Editing a nanobody against an archaeal RelE/ParE family toxin

An exposed strand beside acidic helices poses an awkward chemical problem. A binder has to satisfy backbone hydrogen-bonding groups and cover nonpolar patches while accommodating the glutamates around them. Here that surface belonged to an archaeal RelE/ParE family toxin from a type II toxin-antitoxin system, and the binder was a nanobody of 118 residues.

Target sequence: MNKPCEVQFVNEKVQKTYEELEEKPLKDQLEKALGDIEENPFCGIQIPKRLIPKDYIKKHGISNVWKYNLPGAWRLIYSIRGGEAIIITIILDWMDHKTYEKKFKY

Starting nanobody: QVQLVESGGGLVRPGGSLRLSCAASGSSISLDSLGWYRQAPGKQRELVARIGAFGGLHYADSVKGRFTISRDNAKNAVYLQMNSLKPEDTAVYYCNADEPYPGGESYWGQGTQVTVSS

Folding the sequences together gives this model.
């Protein structure tokens, strides 16, 4: 990846939720995932647009959604916003398998 | 609110080294995107280096291989190691911290002078 990449959180609430997360296995897993994503935003899997709830896209003002698989069938959900000088990866949420399948129904 | 204070500037001969420090107070910058910018007289401020919260790095082409940005979240600080300095590196160097979400605040220090001259 020639373009620099930086991670942002979709809003201050998600940032604070991450900061205040005390569960060590999950926190460490997220930290590794965020580092991997900041190094290469395309390391996850793009979720097909037909599987993404329309309201979810509209709520966050985004055009794409990606997932990074975490241990224990958890998912880190993010979006990629490109620019001329820098790629911004926007962290949307993280969730367990049950919640993920409910939100991104097949 | 974050206050940023740069230090470590000075006068150095070509080929020399300096280490700039930027200390933050008021709030943690551990999740902020951090950077160093510079501005020479009569020129626009330009990016020198940036470091993301999770280790992402970016350098201007003119400083690659000579400058190293780093952060120490425990000390609430960001650093710039400048090696093999050239006269064209002469500028006021500014520390920057950007809150890690859209619409977040951007904080700037008041700058530290670096002069590379015989």
């Amino acid at each position: 990846m020639n373009k620099p990449c930086e991670v942002q959180f979709v809003n201050e609430k998600v940032q604070k939720t991450y900061e205040e997360l005390e569960e060590k296995p999950l926190k460490d897993q997220l930290e590794k995932a965020l580092g991997d994503i900041e190094e290469n935003p395309f390391c996850g899997i793009q979720i097909p647009k037909r599987l993404i709830p329309k309201d979810y896209i509209k709520k966050h003002g985004i055009s794409n959604v990606w997932k990074y698989n975490l241990p224990g069938a958890w998912r880190l959900i993010y979006s990629i916003r490109g620019g001329e000088a820098i790629i911004i990866t926007i962290i949307l949420d993280w969730m367990d398998h049950k919640t993920y399948e409910k939100k991104f129904k097949y | 609110q974050v206050q940023l204070v740069e230090s470590g500037g000075g006068l150095v001969r070509p080929g020399g080294s300096l280490r700039l420090s930027c200390a933050a107070s008021g709030s943690s910058i551990s999740l902020d995107s951090l950077g160093w910018y510079r501005q020479a007289p009569g020129k626009q401020r330009e990016l020198v280096a940036r470091i993301g919260a999770f280790g992402g790095l970016h350098y201007a082409d003119s400083v690659k291989g000579r400058f190293t940005i780093s952060r120490d979240n425990a000390k609430n600080a960001v650093y710039l190691q400048m090696n093999s300095l050239k006269p064209e590196d002469t500028a006021v160097y500014y520390c920057n911290a950007d809150e890690p979400y859209p619409g977040g605040e951007s904080y700037w220090g008041q700058g530290t002078q670096v002069t590379v001259s015989s």

All structures and outcomes here were computed, and no affinity was measured. Residues are numbered sequentially along each chain, without an antibody numbering scheme.

In the starting model, the nanobody's CDR1 placed Leu31 against target Tyr18 and Glu19, and Ser33 hydrogen-bonded to target Glu6. In CDR2, Arg50 formed a salt bridge with that same glutamate, Phe54 lay against target Val7, Tyr18 and Leu34, and the backbone of residues 54 to 56 bonded to target Glu38. CDR3 met the strand through a backbone hydrogen bond between Pro100 and target Phe9. Each candidate was made from the running best, initially this design, and compared with it.

Candidate 1. Gly52Asn, in CDR2, ranked far lower. The glycine had only grazed target Glu38, and the variant could not be placed on the target with confidence. Glycine needs little room and permits unusual backbone angles, so a side chain may have crowded or reshaped the loop that held Glu38.

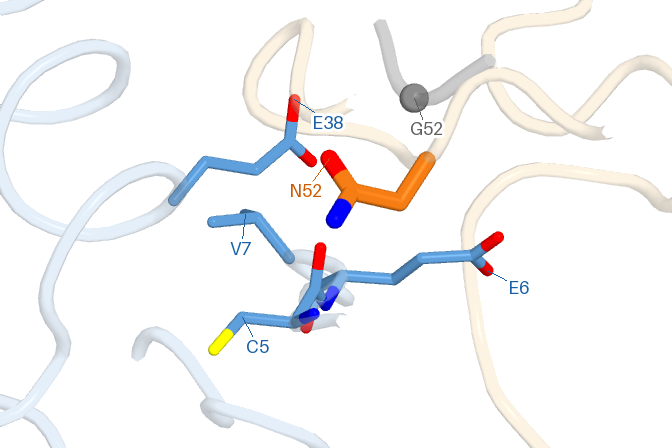
Gly52Asn laid onto the earlier design's pose near target Glu6, Val7 and Glu38, with the old side chain gray, the new one orange and target residues blue. Each close-up shows one of several predicted models, with close polar atoms joined by dashes; only those that persist from model to model count as bonds in the text.

Candidate 2. With Pro102Ile, in CDR3, the modelled interface improved. Proline had scarcely reached the target's strand, whereas isoleucine packed against target Gln8, Val10 and Ile90 and made a backbone hydrogen bond with Phe9. Unlike proline, isoleucine has a backbone NH to donate, and its branched side chain suits a nonpolar strand surface. Both features probably helped, and the edit entered the running best.

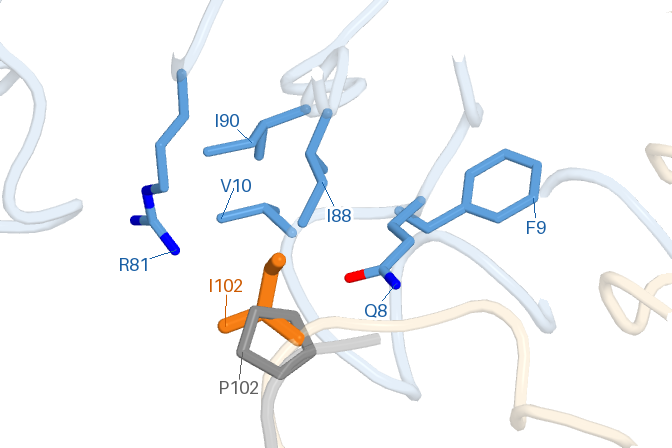
Pro102Ile beside target Gln8, Phe9, Val10 and Ile90.

Candidate 3. Ser33Lys+Pro100Tyr was far inferior by the score. Lys33 replaced serine's hydrogen bond to target Glu6 with a salt bridge. Tyr100 kept the backbone bond to target Phe9 and added a hydrogen bond to Glu19, while binder Leu31 lost its packing on that glutamate. These mostly attractive contacts did not explain the result, and neither edit could be blamed alone.

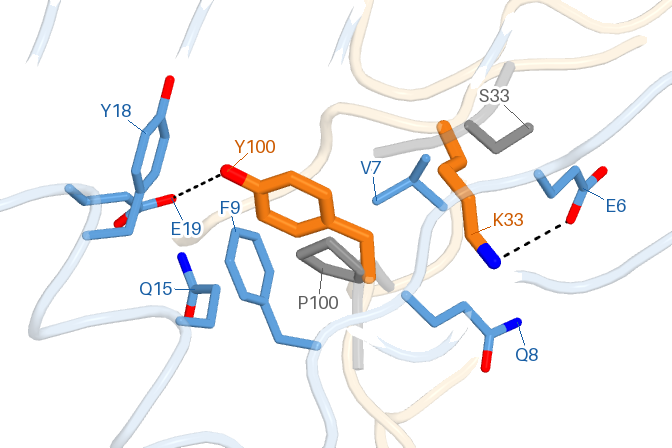
Ser33Lys+Pro100Tyr with target Glu6, Phe9, Gln15 and Glu19.

Candidate 4. Tyr101Glu, in CDR3, was predicted to bind worse. The tyrosine had spread across target Phe9, Asn11, Glu12 and Gln15. Glutamate kept only Glu12, bonding to its backbone but bringing two negative charges close together. Lost coverage and repulsion were both plausible costs, and binder Ser33 also lost its bond to target Glu6.

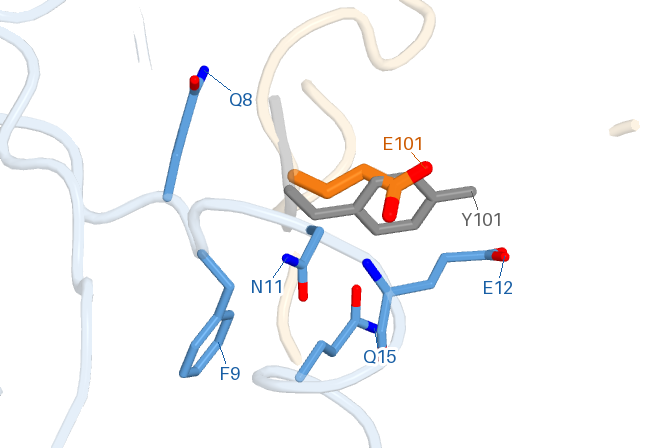
Tyr101Glu among target Phe9, Asn11, Glu12 and Gln15.

Candidate 5. Gly52Asn+Tyr101Thr came out far behind in the prediction and yielded no reliable pose. Threonine is much smaller than the ring it replaced, but Gly52Asn alone had already caused a similar drop in the starting design, so the pair revealed little about position 101.

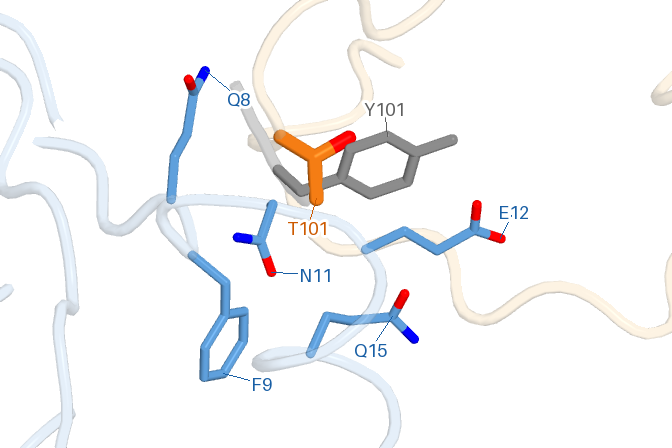
Tyr101Thr laid onto the earlier design's pose near target Phe9, Asn11, Glu12 and Gln15.

Candidate 6. Phe54Tyr, in CDR2, left the ranking essentially unchanged. The ring still packed on target Val7, Leu34, Gly35 and Glu38, but no longer on Tyr18 or Glu31. In CDR1, Leu31 lost packing while Ser30 gained a hydrogen bond to target Glu19. The added hydroxyl seemed tolerated without offering an advantage, and phenylalanine stayed.

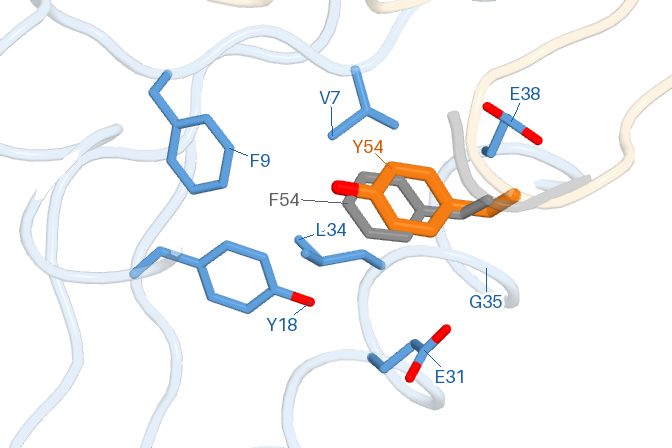
Phe54Tyr with target Val7, Tyr18, Leu34 and Glu38.

Candidate 7. The modelled interface deteriorated with Ala53Lys+Phe54Met. Lys53 added packing on target Val7 and Phe9 and a hydrogen bond to the Val7 backbone. Met54 retained Leu34, Gly35 and Glu38 on the target but gave up Val7, Tyr18 and Glu31. A flexible chain may have filled this hollow less well than a ring, although the lysine's effect could not be separated.

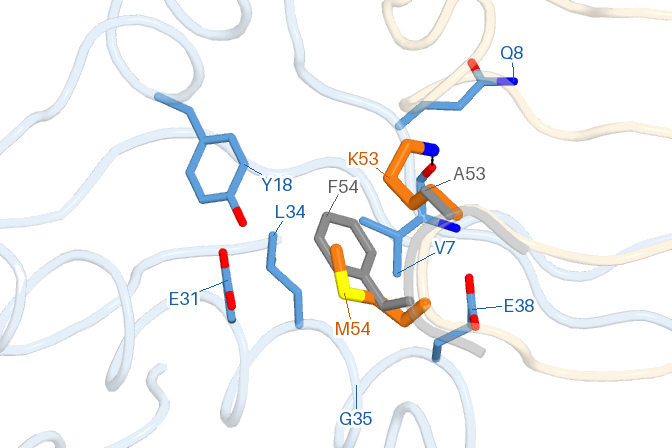
Ala53Lys+Phe54Met near target Val7, Tyr18, Leu34 and Glu38.

Candidate 8. His58Tyr, in CDR2, was superior by the score. Histidine had rested on target Pro4 alone, and tyrosine extended that contact to Lys3. Aromatic faces pack well against proline and the hydrocarbon part of lysine, so the larger ring probably covered the target's N-terminal segment better. The edit was carried forward.

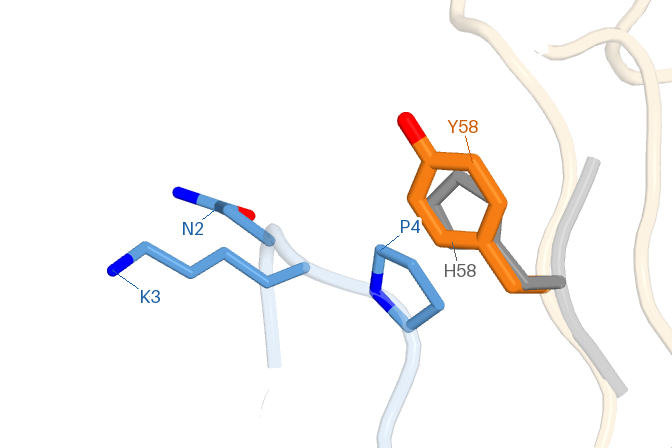
His58Tyr beside target Asn2, Lys3 and Pro4.

Candidate 9. Asp32Phe+Pro100Ala ranked higher. Neither aspartate nor phenylalanine at CDR1 position 32 made steady contact with the target. Ala100 kept the backbone bond to target Phe9 but lost proline's packing on Gln15. Elsewhere, binder Arg50 gained packing on target Pro4 and binder Phe54 on target Phe9, while some other contacts disappeared. Removing a negative charge near an acidic surface, or freeing the CDR3 backbone, might have helped, but neither edit was tested alone. Both joined the running best.

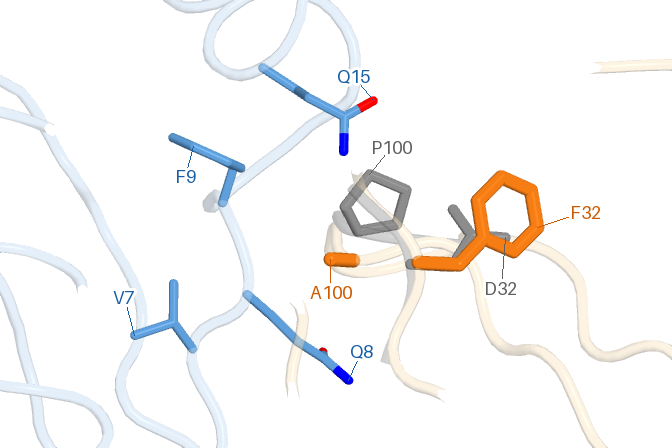
Asp32Phe+Pro100Ala with target Val7, Gln8, Phe9 and Gln15.

Candidate 10. Ser33Glu+Gly55Asp was predicted to bind far worse, and its position on the target was uncertain. Ser33 had bonded to target Glu6, and the Gly55 backbone to target Glu38. Each edit thus put a carboxylate where another was being held, making repulsion a reasonable inference for either.

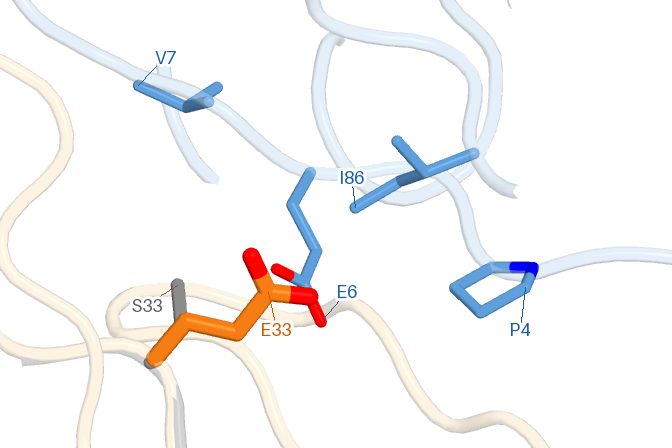
Ser33Glu laid onto the earlier design's pose near target Pro4, Glu6 and Val7.

Candidate 11. Leu31Ile+Arg50Ala ranked far lower, with no dependable model of the complex. Leu31 had packed on target Gln15, Tyr18 and Glu19, while Arg50 had covered Pro4 and paired with Glu6. Alanine cannot form that salt bridge, which made it the likelier cause, but isoleucine's different branching may also have mattered.

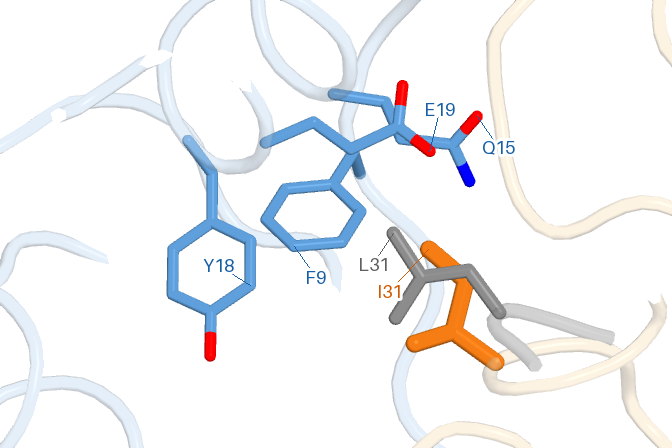
Leu31Ile laid onto the earlier design's pose near target Gln15, Tyr18 and Glu19.

Candidate 12. Gly52Asp fell far behind in the prediction and could not be confidently placed. The glycine had lightly touched target Glu6 and Glu38, unwelcoming neighbours for an aspartate. Since neutral asparagine had fared similarly, however, limited room or backbone geometry was a better shared explanation than charge.

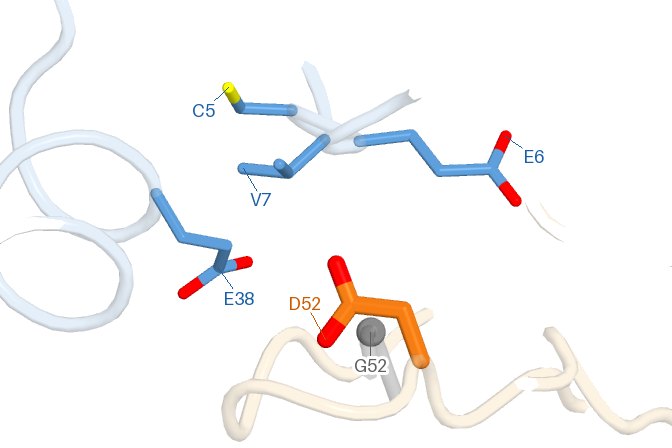
Gly52Asp near target Glu6, Val7 and Glu38.

Candidate 13. Tyr58Val+Tyr101Asp proved far inferior by the score and left the pose in doubt. It removed one ring from target Asn2, Lys3 and Pro4 and another from Phe9, Asn11 and Glu12. Both replacements were shorter, and aspartate may also have repelled Glu12, though their separate costs remained unknown.

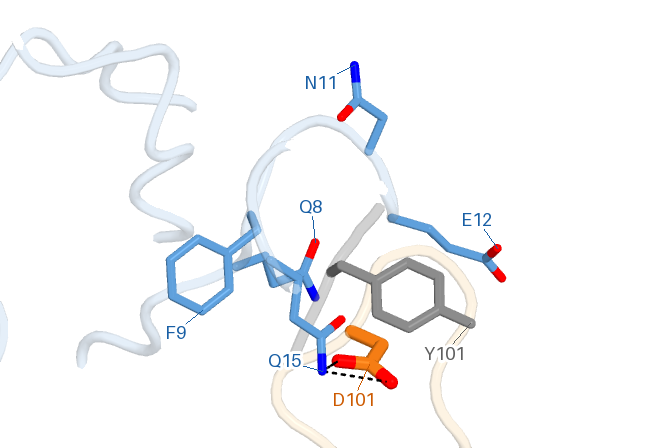
Tyr101Asp near target Phe9, Asn11, Glu12 and Gln15.

Candidate 14. With Leu31Lys+Tyr101Arg, the modelled interface deteriorated. Lys31 merely brushed target Gln15 and Glu19, losing leucine's packing there and on Tyr18. Arg101 packed on target Asn11, Glu12 and Gln15 and hydrogen-bonded to Gln15, but left Phe9. Neither positive charge found a salt bridge, so the pair apparently gave up nonpolar contact for little return.

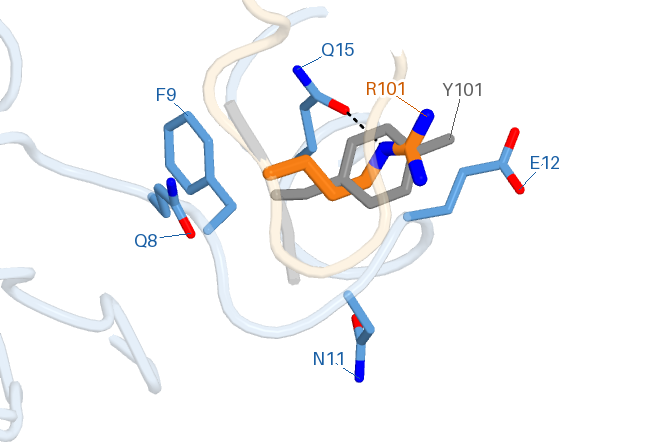
Tyr101Arg among target Phe9, Asn11, Glu12 and Gln15.

Candidate 15. Arg50His+Tyr58Gln was predicted to bind much worse. Histidine, shorter and usually neutral, still touched target Glu6 but lost the salt bridge and the packing on Pro4. Gln58 retained target Pro4 without Asn2 or Lys3. Either loss could have loosened this end of the interface.

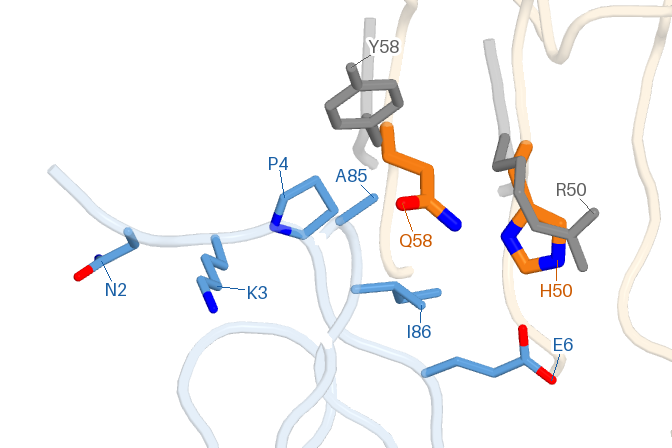
Arg50His+Tyr58Gln near target Asn2, Lys3, Pro4 and Glu6.

Candidate 16. Tyr101Ala came out behind in the prediction. Where tyrosine had packed on target Phe9, Asn11 and Glu12, alanine made only glancing contacts, and binder Ile102 lost its packing on target Gln8. New backbone hydrogen bonds from CDR2 evidently did not compensate. Because this edit added no charge, it suggested that the ring's coverage mattered in itself.

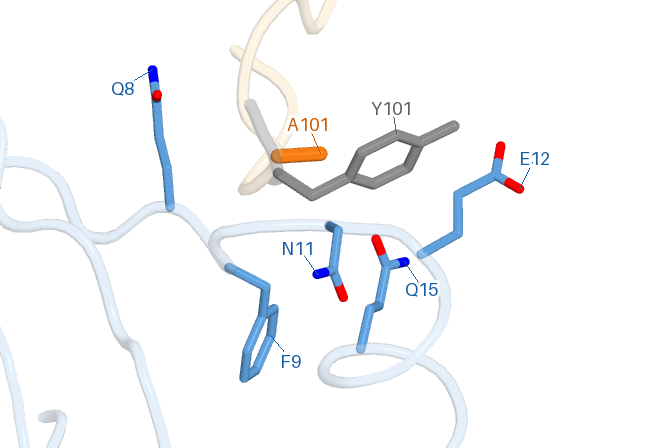
Tyr101Ala near target Gln8, Phe9, Asn11 and Glu12.

The best design overall was candidate 9, carrying Asp32Phe+His58Tyr+Pro100Ala+Pro102Ile. It ranked far higher than the starting nanobody, and its interface was predicted with confidence.

Final nanobody: QVQLVESGGGLVRPGGSLRLSCAASGSSISLFSLGWYRQAPGKQRELVARIGAFGGLYYADSVKGRFTISRDNAKNAVYLQMNSLKPEDTAVYYCNADEAYIGGESYWGQGTQVTVSS

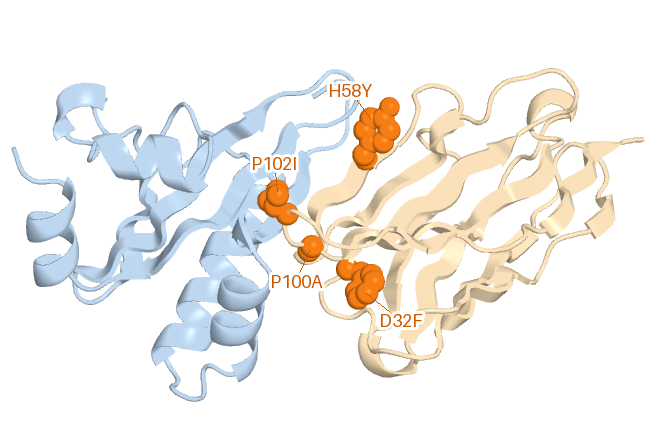
The whole final complex, with the target pale blue, the binder pale orange and the side chains that differ from the start as orange spheres.

Against this target, the predictions favor a CDR3 whose backbone pairs with target Phe9 at positions 100 and 102, with a branched nonpolar residue at 102 covering target Val10 and Ile90. They favor aromatic rings at binder position 101 over Phe9, Asn11 and Glu12, at 54 against Val7 and Leu34, and at 58 along the target's N-terminus. Glycine is preferred at 52, beside the backbone stretch that holds target Glu38.

On the less direct evidence of paired edits, the predictions also favor keeping binder Arg50 and Ser33 on target Glu6, Leu31 on target Tyr18, and Phe32 together with Ala100. They argue against giving position 52 a side chain, removing the rings, or placing carboxylates beside the target's glutamates. Added positive charge was no general remedy either: every candidate that introduced lysine or arginine ranked lower.